Researcher: The target is the C-terminal oligomerisation domain-containing co-chaperone HscB protein from Plasmodium.

Target sequence: MSPSTLRPISKIPEEENLEDSEFLAEIVQVNEQIGDPEANITLMTKEYQDKYEDHIEKIKLHFDEGNFEDILKALKKLKFINRILDRLQNV

Starting nanobody, numbered sequentially: QVQLQESGGGLVQAGSSLRLACAATGSTDGIDSMGWYRQAPGKQRGMVAIISTRFGTAYADSVKGRFTISRDNAKNTVYLQMNSLKPEDTATYYCHALSDDGGDPYSEGIDYWGQGTQVTVSS

Modelled complex:
């Protein structure tokens, strides 16, 4: 279905490949870890800042090599990483 | 809900310029990024340019140096300035927005698309 001819649709869970499921599981786990009083917030912040920069570089490098859907998936992953960084800043 | 309205397409000669606009209306506070994509008949839809509050802009190599994406936050409008147009730029150009899904931190967000605007570049 072409997105250009459709009205916006309601939220639909995207059952992606195994890689996407592993990413979402990581997001849930790290969000739980941030709340742990023993969490190393400084280390987690550095790890996710590095992931953020890596993800941006991948998007820029693969702009012409990636298909439309791969770029949209990458933007959605960046969105989750941004949310984690925002939480880490507010601990 | 977000609605996207493209404008500015048309038929022009090679070497000409066009400026596309995409106005976003509705629940726009949650918009994370906006971009332009294009599709010619018989080809896959491809990226043209993206603008994001966090990482700035990115462009397809085929348009670097010729196209510029910009945003007017007060109007919630994104522009694509297209200079030095070539026949291979002929396509339907679609505006895209990625928006939050009601603030759910575990949501992938919602893709919104415009109806498309035709750009035809003749030699």
């Amino acid at each position: 279905m072409s997105p250009s001819t459709l009205r916006p649709i309601s939220k639909i869970p995207e059952e992606e490949n195994l890689e996407d499921s592993e990413f979402l599981a990581e997001i849930v786990q790290v969000n739980e870890q941030i709340g742990d009083p023993e969490a190393n917030i400084t280390l987690m912040t550095k790890e996710y800042q590095d992931k953020y920069e890596d993800h941006i570089e991948k998007i820029k490098l693969h702009f012409d090599e990636g298909n439309f859907e791969d770029i949209l998936k990458a933007l959605k992953k960046l969105k989750f990483i941004n949310r984690i960084l925002d939480r880490l800043q507010n601990v | 809900q977000v609605q996207l309205q493209e404008s500015g397409g048309g038929l022009v000669q090679a070497g000409s310029s066009l400026r596309l606009a995409c106005a976003a209306t509705g629940s726009t506070d949650g918009i994370d990024s906006m971009g332009w994509y294009r599709q010619a008949p018989g080809k896959q839809r491809g990226m043209v340019a993206i603008i994001s509050t966090r990482f700035g802009t990115a462009y397809a190599d085929s348009v670097k140096g010729r196209f510029t994406i910009s945003r007017d936050n007060a109007k919630n409008t994104v522009y694509l300035q297209m200079n030095s147009l070539k026949p291979e730029d002929t396509a339907t150009y679609y505006c895209h927005a990625l928006s939050d899904d009601g603030g759910d931190p575990y949501s992938e967000g919602i893709d919104y698309w415009g109806q498309g605007t035709q750009v035809t570049v003749s030699s």

All structures and binding effects discussed here are computed, not measured.

What would you expect Ser107→Pro with Asp111→Pro to do to binding?

Modeller: Probably weaken it greatly, so the starting design remains the current lead. These CDR3 residues provided a backbone hydrogen bond to target Arg83 and a salt bridge to target Lys76. The variant has no reliable docked arrangement, perhaps because proline restricts the backbone and lacks an amide hydrogen.

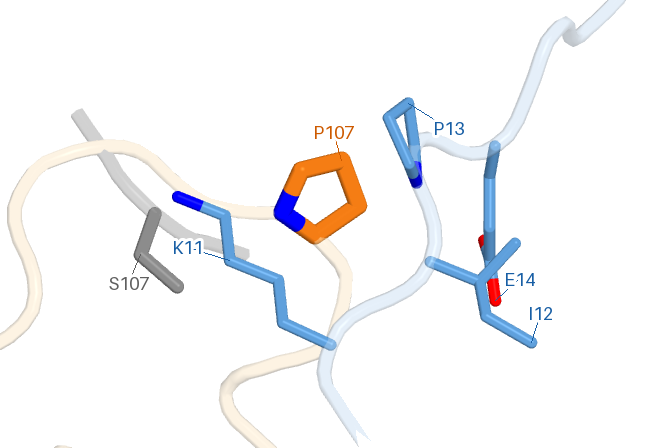
Ser107→Pro overlaid on the earlier pose near target Lys11 to Glu14, with the old side chain gray, the new orange and target residues blue. In every panel, a dashed line is a polar contact in that particular model; the text follows the consensus of the predictions, so the two can differ.

Researcher: How does Pro105→Tyr with Gly109→Pro compare with the current lead?

Modeller: It probably outperforms it, and becomes the current lead. In CDR3, Tyr105 keeps the backbone hydrogen bond to target Arg83 and adds packing against Asn31 and Arg87. Pro109 rests against target Lys76, Lys79 and Phe80, where glycine made no lasting contact. The binder also repositions, so either mutation could be responsible.

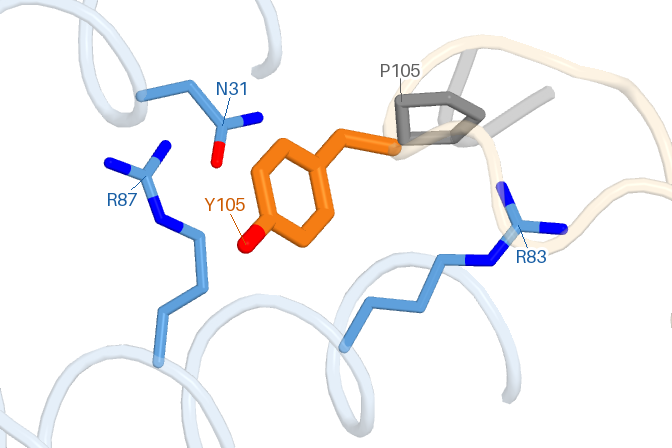
Pro105→Tyr with target Asn31, Arg83 and Arg87.

Researcher: Does Gly103→Tyr with Tyr105→Pro lose or gain affinity?

Modeller: Neither, in the prediction, so the current lead stays. Like glycine, Tyr103 in CDR3 finds no stable partner. Pro105 gives up the tyrosine's packing but still bonds to target Arg83. This suggests that Pro109 mattered more in the previous gain.

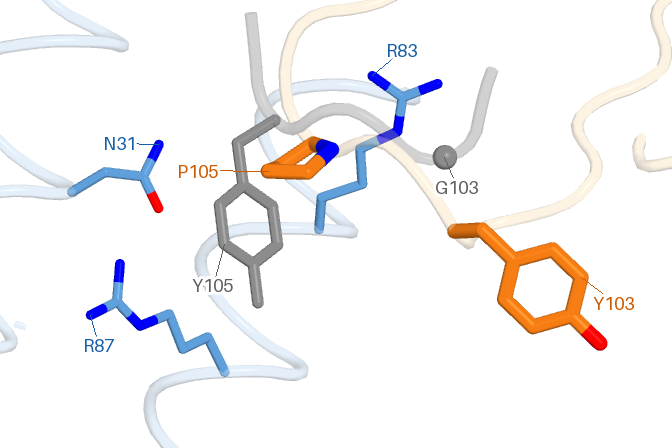
Tyr105→Pro and Gly103→Tyr with target Asn31, Arg83 and Arg87.

Researcher: What should Ser52→Asp with Ser107→Asp do to binding?

Modeller: Probably strengthen it, and both carry forward. CDR2 position 52 goes from no consistent contact to a salt bridge with target Lys79, while Asp107 preserves the backbone bond to target Arg83. Acidic side chains plausibly suit this basic stretch of helix. The pose also moves, bringing binder Tyr37 against target Leu72, so the bridge may be only part of the reason.

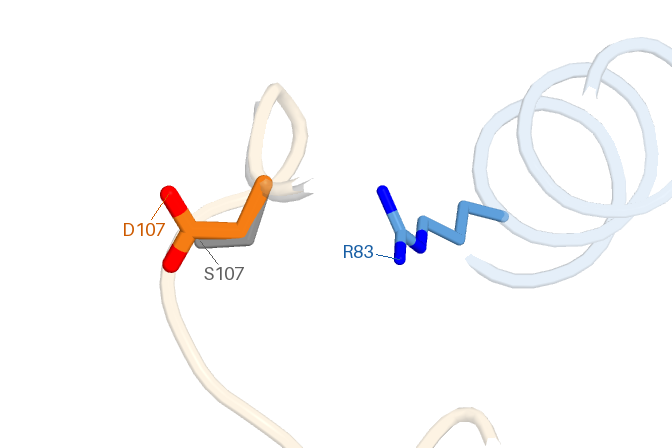
Ser107→Asp with target Arg83.

Researcher: How does Asp32→Gln with Ser33→Gln measure up?

Modeller: It probably underperforms the current lead. Both CDR1 residues only grazed the target before. Now Gln32 hydrogen bonds to target Lys79 and Gln33 lies against Leu75, but binder Tyr37 and His96 both lose target Leu72. That lost packing may outweigh the additions.

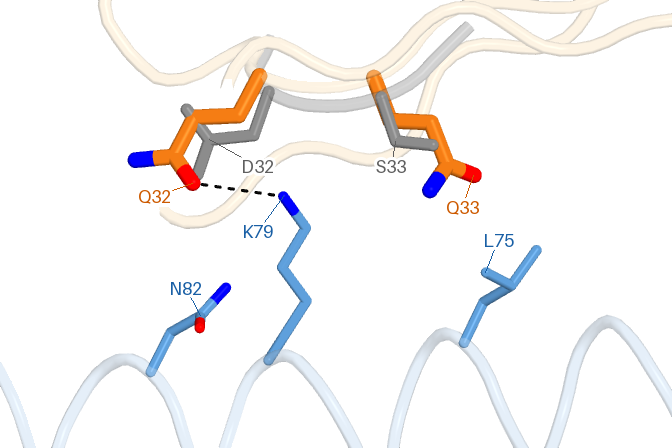
Ser33→Gln and Asp32→Gln with target Leu75, Lys79 and Asn82.

Researcher: Is affinity gained or lost with Thr57→Tyr and Tyr105→Met?

Modeller: It is predicted to stay about level, so neither is kept. Tyr57 in CDR2 just brushes target Lys60, where threonine had no regular contact. Met105 retains target Asn31 and the Arg83 backbone bond but releases Ile27 and Val28. Binder Tyr106 takes those up, which may compensate.

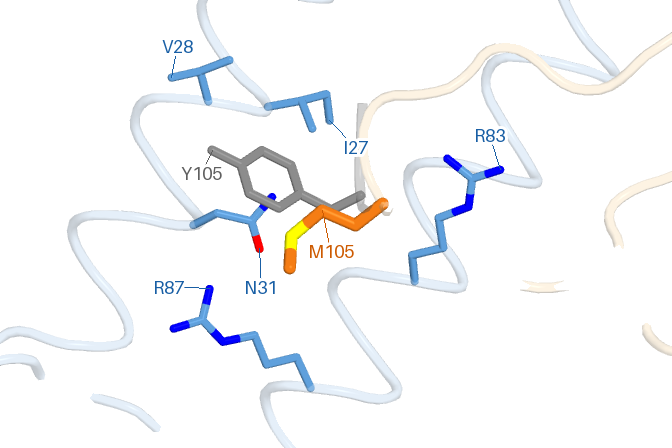
Tyr105→Met with target Ile27, Val28, Asn31, Arg83 and Arg87.

Researcher: What do you expect from Ile50→Met with Phe55→Leu?

Modeller: Probably weaker binding than the current lead's. In CDR2, Met50 keeps target Leu75 and adds Phe63. However, Phe55 spanned target Ile56, Leu75 and Leu78, whereas Leu55 reaches only Ile56, and the pose changes. The smaller side chain may underfill this hydrophobic patch.

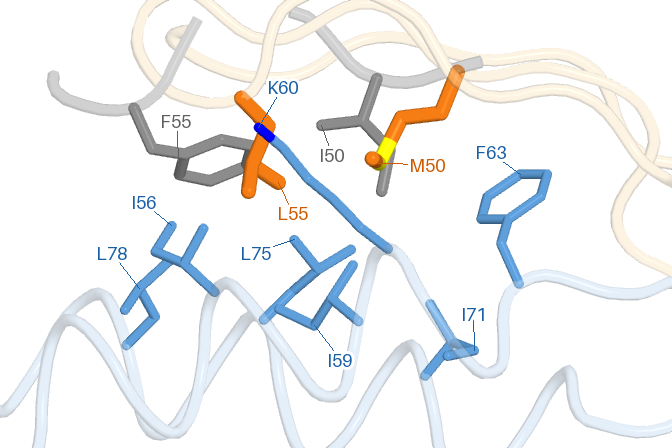
Phe55→Leu and Ile50→Met amid target Ile56, Phe63, Leu75 and Leu78.

Researcher: Evaluate Leu98→Phe with Tyr105→Asp against the current lead.

Modeller: It probably falls short. Phe98 in CDR3 adds target Leu72 to the leucine's contacts with Leu75, Lys76 and Lys79, yet binder Glu108 and Asp111 lose their hold on Lys76. Asp105 trades packing on target Ile27, Val28 and Asn31 for a salt bridge with Arg87. Either change could be costly.

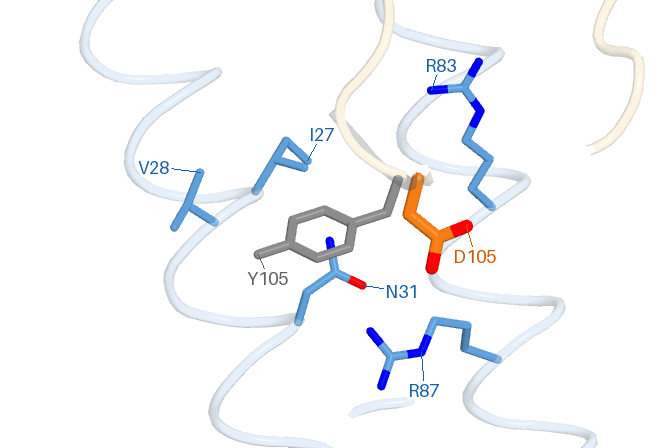
Tyr105→Asp with target Ile27, Val28, Asn31, Arg83 and Arg87.

Researcher: Does Arg54→Glu with Asp100→Gly gain or lose affinity?

Modeller: It is predicted to lose a great deal. Two salt bridges disappear, from CDR2 Arg54 to target Asp86 and from CDR3 Asp100 to target Arg83. The binder settles differently, with Glu54 against target Lys76 and Gly100 skimming Lys79, and framework Tyr37 and Arg45 leave target Phe68. Repulsion between Glu54 and Asp86 may contribute.

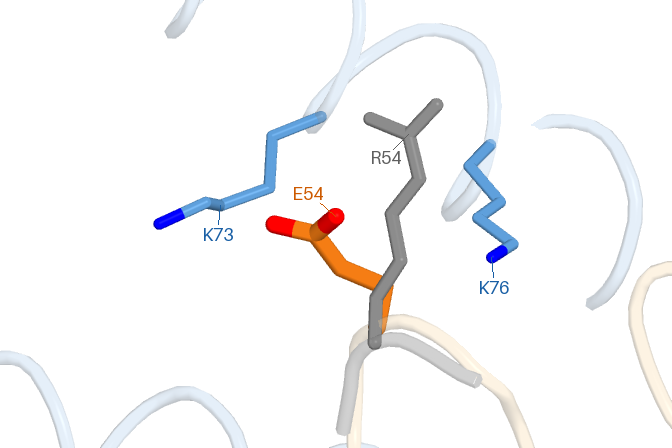
Arg54→Glu with target Lys73 and Lys76, the old binder overlaid on the new pose.

Researcher: What would Phe55→Tyr with Tyr106→Phe do to binding?

Modeller: Probably weaken it. Tyr55 keeps target Ile56 and Leu78 but exchanges Leu75 for Tyr52, and binder Asp52 loses its bridge to target Lys79. CDR3 position 106 makes only glancing contact either way. I suspect that the added hydroxyl at 55 suits the hydrophobic patch poorly.

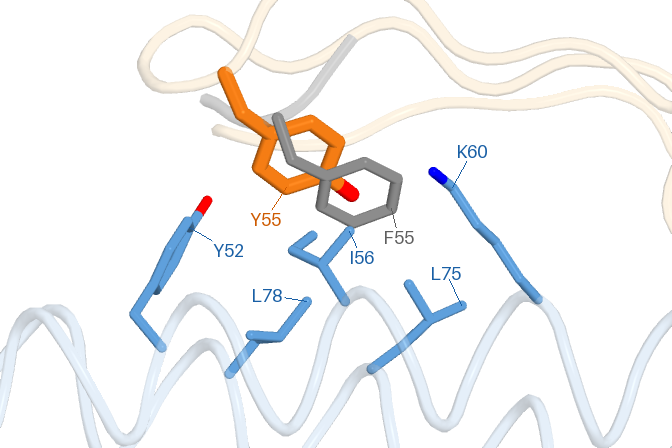
Phe55→Tyr with target Tyr52, Ile56, Lys60, Leu75 and Leu78.

Researcher: How does Asp32→Trp with Tyr105→Asp compare?

Modeller: It probably underperforms the current lead. Trp32 leans on target Leu78 and Lys79, while Asp105 swaps the tyrosine's packing and backbone bond for a salt bridge to target Arg83. The pose shifts, separating binder Asp52 from Lys79 and binder Phe55 from target Leu75. Both Asp105 variants fare worse, though each carries another mutation.

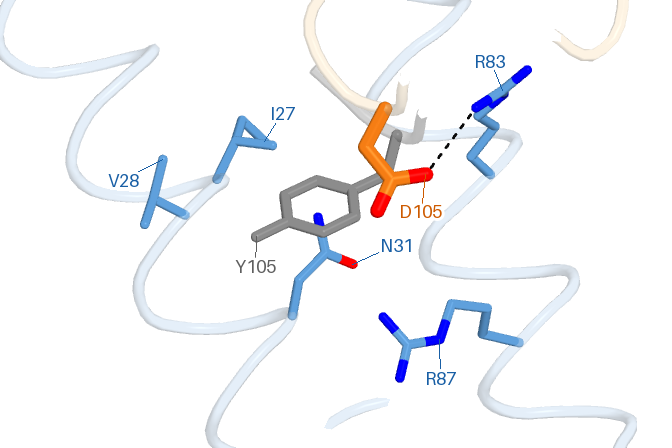
Tyr105→Asp beside target Ile27, Val28, Asn31, Arg83 and Arg87.

Researcher: Does affinity rise or fall with Tyr59→Arg and Tyr105→Met?

Modeller: The prediction shows little change, and the current lead stands. Arg59 in CDR2 lightly touches target Phe63, where tyrosine had no steady partner. Met105 packs against target Asn31 and Arg87 and keeps the Arg83 backbone bond, so position 105 appears not to need a ring.

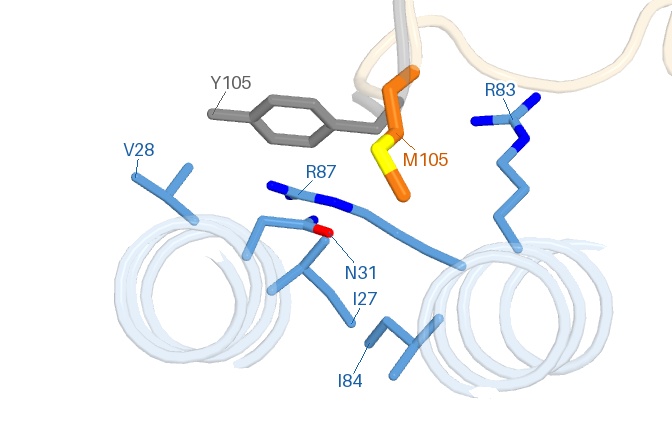
Tyr105→Met with target Ile27, Val28, Asn31, Arg83, Ile84 and Arg87.

Researcher: What effect would you expect from Asp32→Ile with His96→Phe?

Modeller: Probably almost none, so neither is kept. Ile32 sits more closely against target Lys79 than aspartate did, while Phe96 in CDR3 loses the histidine's contact with target Leu72. Binder Tyr37 loses Leu72 too, but new salt bridges from framework Arg38 and Arg45 to target Glu65 and Glu69 may offset that.

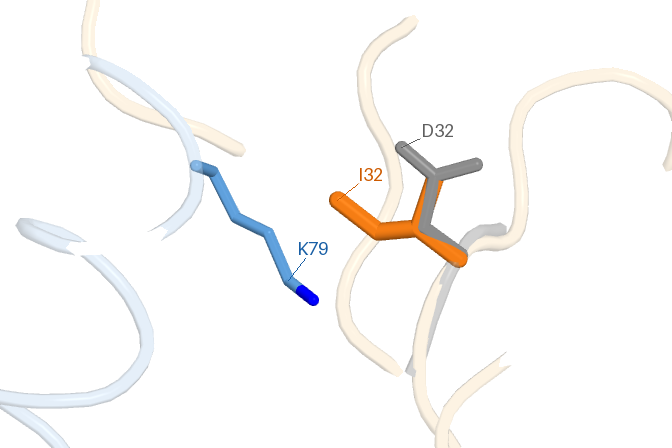
Asp32→Ile with target Lys79.

Researcher: Assess Ile50→Lys with Leu98→Phe against the current lead.

Modeller: It probably does far worse. Both original residues packed against target Leu75, and now no convincing complex emerges. Phe98 docked in an earlier variant, so I suspect Lys50, which would put a positive charge against a hydrophobic surface.

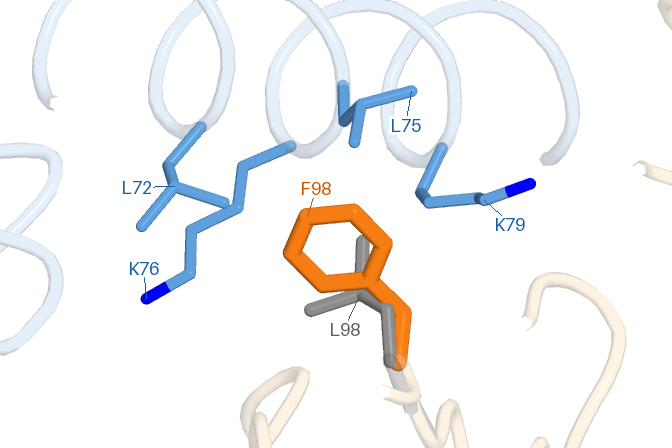
Leu98→Phe overlaid on the earlier pose, with target Leu72, Leu75, Lys76 and Lys79.

Researcher: Does Ser33→Thr with Ala58→Leu lose or gain affinity?

Modeller: It is predicted to gain, and becomes the current lead. Thr33 turns the serine's faint contacts into packing on target Leu75 and a hydrogen bond to Lys79, fitting its mix of methyl and hydroxyl groups. Leu58 in CDR2 reaches target Lys60 and Phe63, which alanine did not reliably do. Both seem to extend the interface without disturbing it.

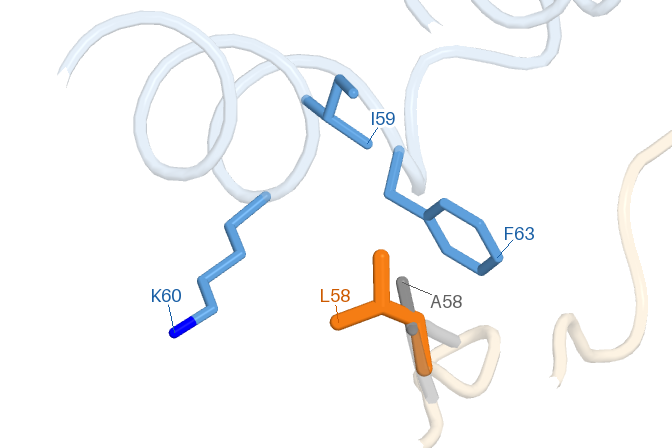
Ala58→Leu with target Ile59, Lys60 and Phe63.

Researcher: What should Leu58→Thr with Tyr106→Asp do to binding?

Modeller: Probably very little, so the current lead holds. Thr58 lets go of target Lys60 but keeps Phe63, suggesting that the Lys60 contact is dispensable. Asp106, like the tyrosine, only grazes target Phe80 and Arg83.

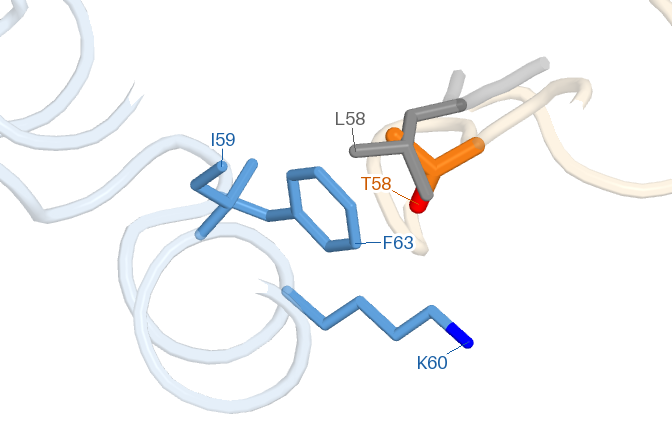
Leu58→Thr with target Ile59, Lys60 and Phe63.

Researcher: How does Tyr59→Ser with Tyr106→Val compare?

Modeller: It probably matches the current lead and is not adopted. Position 59 brushes target Phe63 before and after, and Val106 stays peripheral around target Phe80 and Arg83. Binder Thr33 loses its packing on target Leu75 without evident cost. Neither tyrosine seems important here.

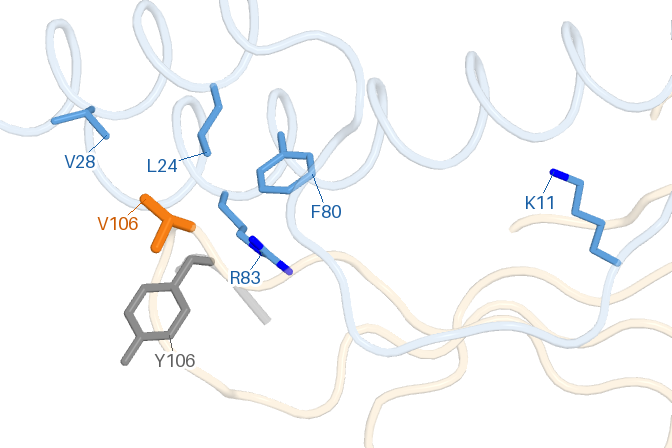
Tyr106→Val with target Lys11, Leu24, Val28, Phe80 and Arg83.

Researcher: Is affinity lost or gained with Arg54→Leu and Asp111→Asn?

Modeller: Neither is predicted, and the current lead stays. Leu54 still packs against target Asn82, but the salt bridges from position 54 to target Asp86 and from 111 to target Lys76 are gone. Both therefore look dispensable. The earlier large loss more likely reflects the charge reversal at 54 or the removal of Asp100.

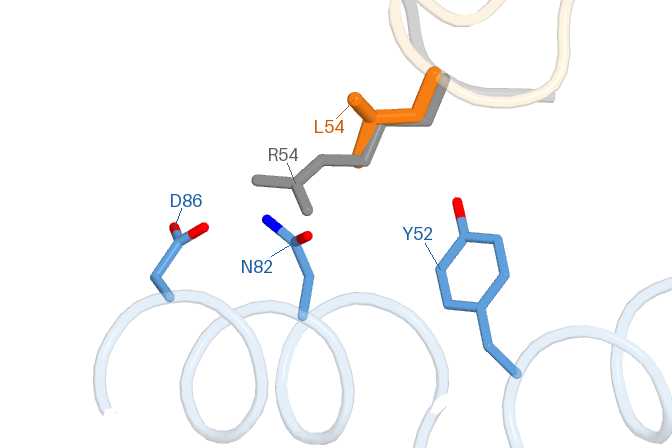
Arg54→Leu with target Tyr52, Asn82 and Asp86.

Researcher: Which design comes out best overall?

Modeller: The one carrying Ser33→Thr, Ser52→Asp, Ala58→Leu, Pro105→Tyr, Ser107→Asp and Gly109→Pro. It is predicted to bind far better than the start, with moderate confidence in the modelled interface.

Its sequence is: QVQLQESGGGLVQAGSSLRLACAATGSTDGIDTMGWYRQAPGKQRGMVAIIDTRFGTLYADSVKGRFTISRDNAKNTVYLQMNSLKPEDTATYYCHALSDDGGDYYDEPIDYWGQGTQVTVSS

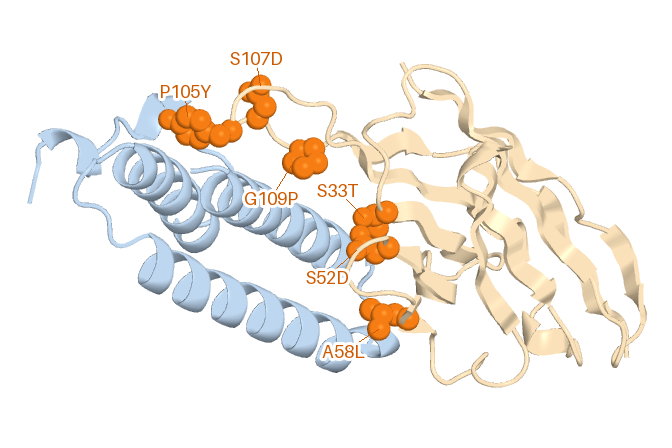
The final complex, target pale blue and binder pale orange, with side chains that differ from the start as orange spheres.

Researcher: What does this target want from a binder?

Modeller: The predictions favor covering its hydrophobic helical face while pairing with the basic residues alongside, although paired mutations leave individual credit uncertain. Framework Tyr37, Arg45, Met47 and Trp113 cover target Phe63, Phe68, Ile71 and Leu72 between them. The favored additions to that cover are binder Phe55 against target Ile56, Leu75 and Leu78, Leu98 against Leu75, and Ile50 with leucine or threonine at 58 against Phe63.

Along the basic stretch, they favor binder Asp52 and Thr33 at target Lys79, Pro109 against Lys76, Lys79 and Phe80, and Asp100 at Arg83, supported by backbone bonds from 105 and 107. Position 105 accepts tyrosine, methionine or proline, while 59 and 106 are permissive.

They disfavor variants with lysine at 50, leucine or tyrosine at 55, phenylalanine at 98 or aspartate at 105. The same goes for glutamines at both 32 and 33, prolines at both 107 and 111, and Glu54 with Gly100. New contacts seem most useful when the existing packing survives.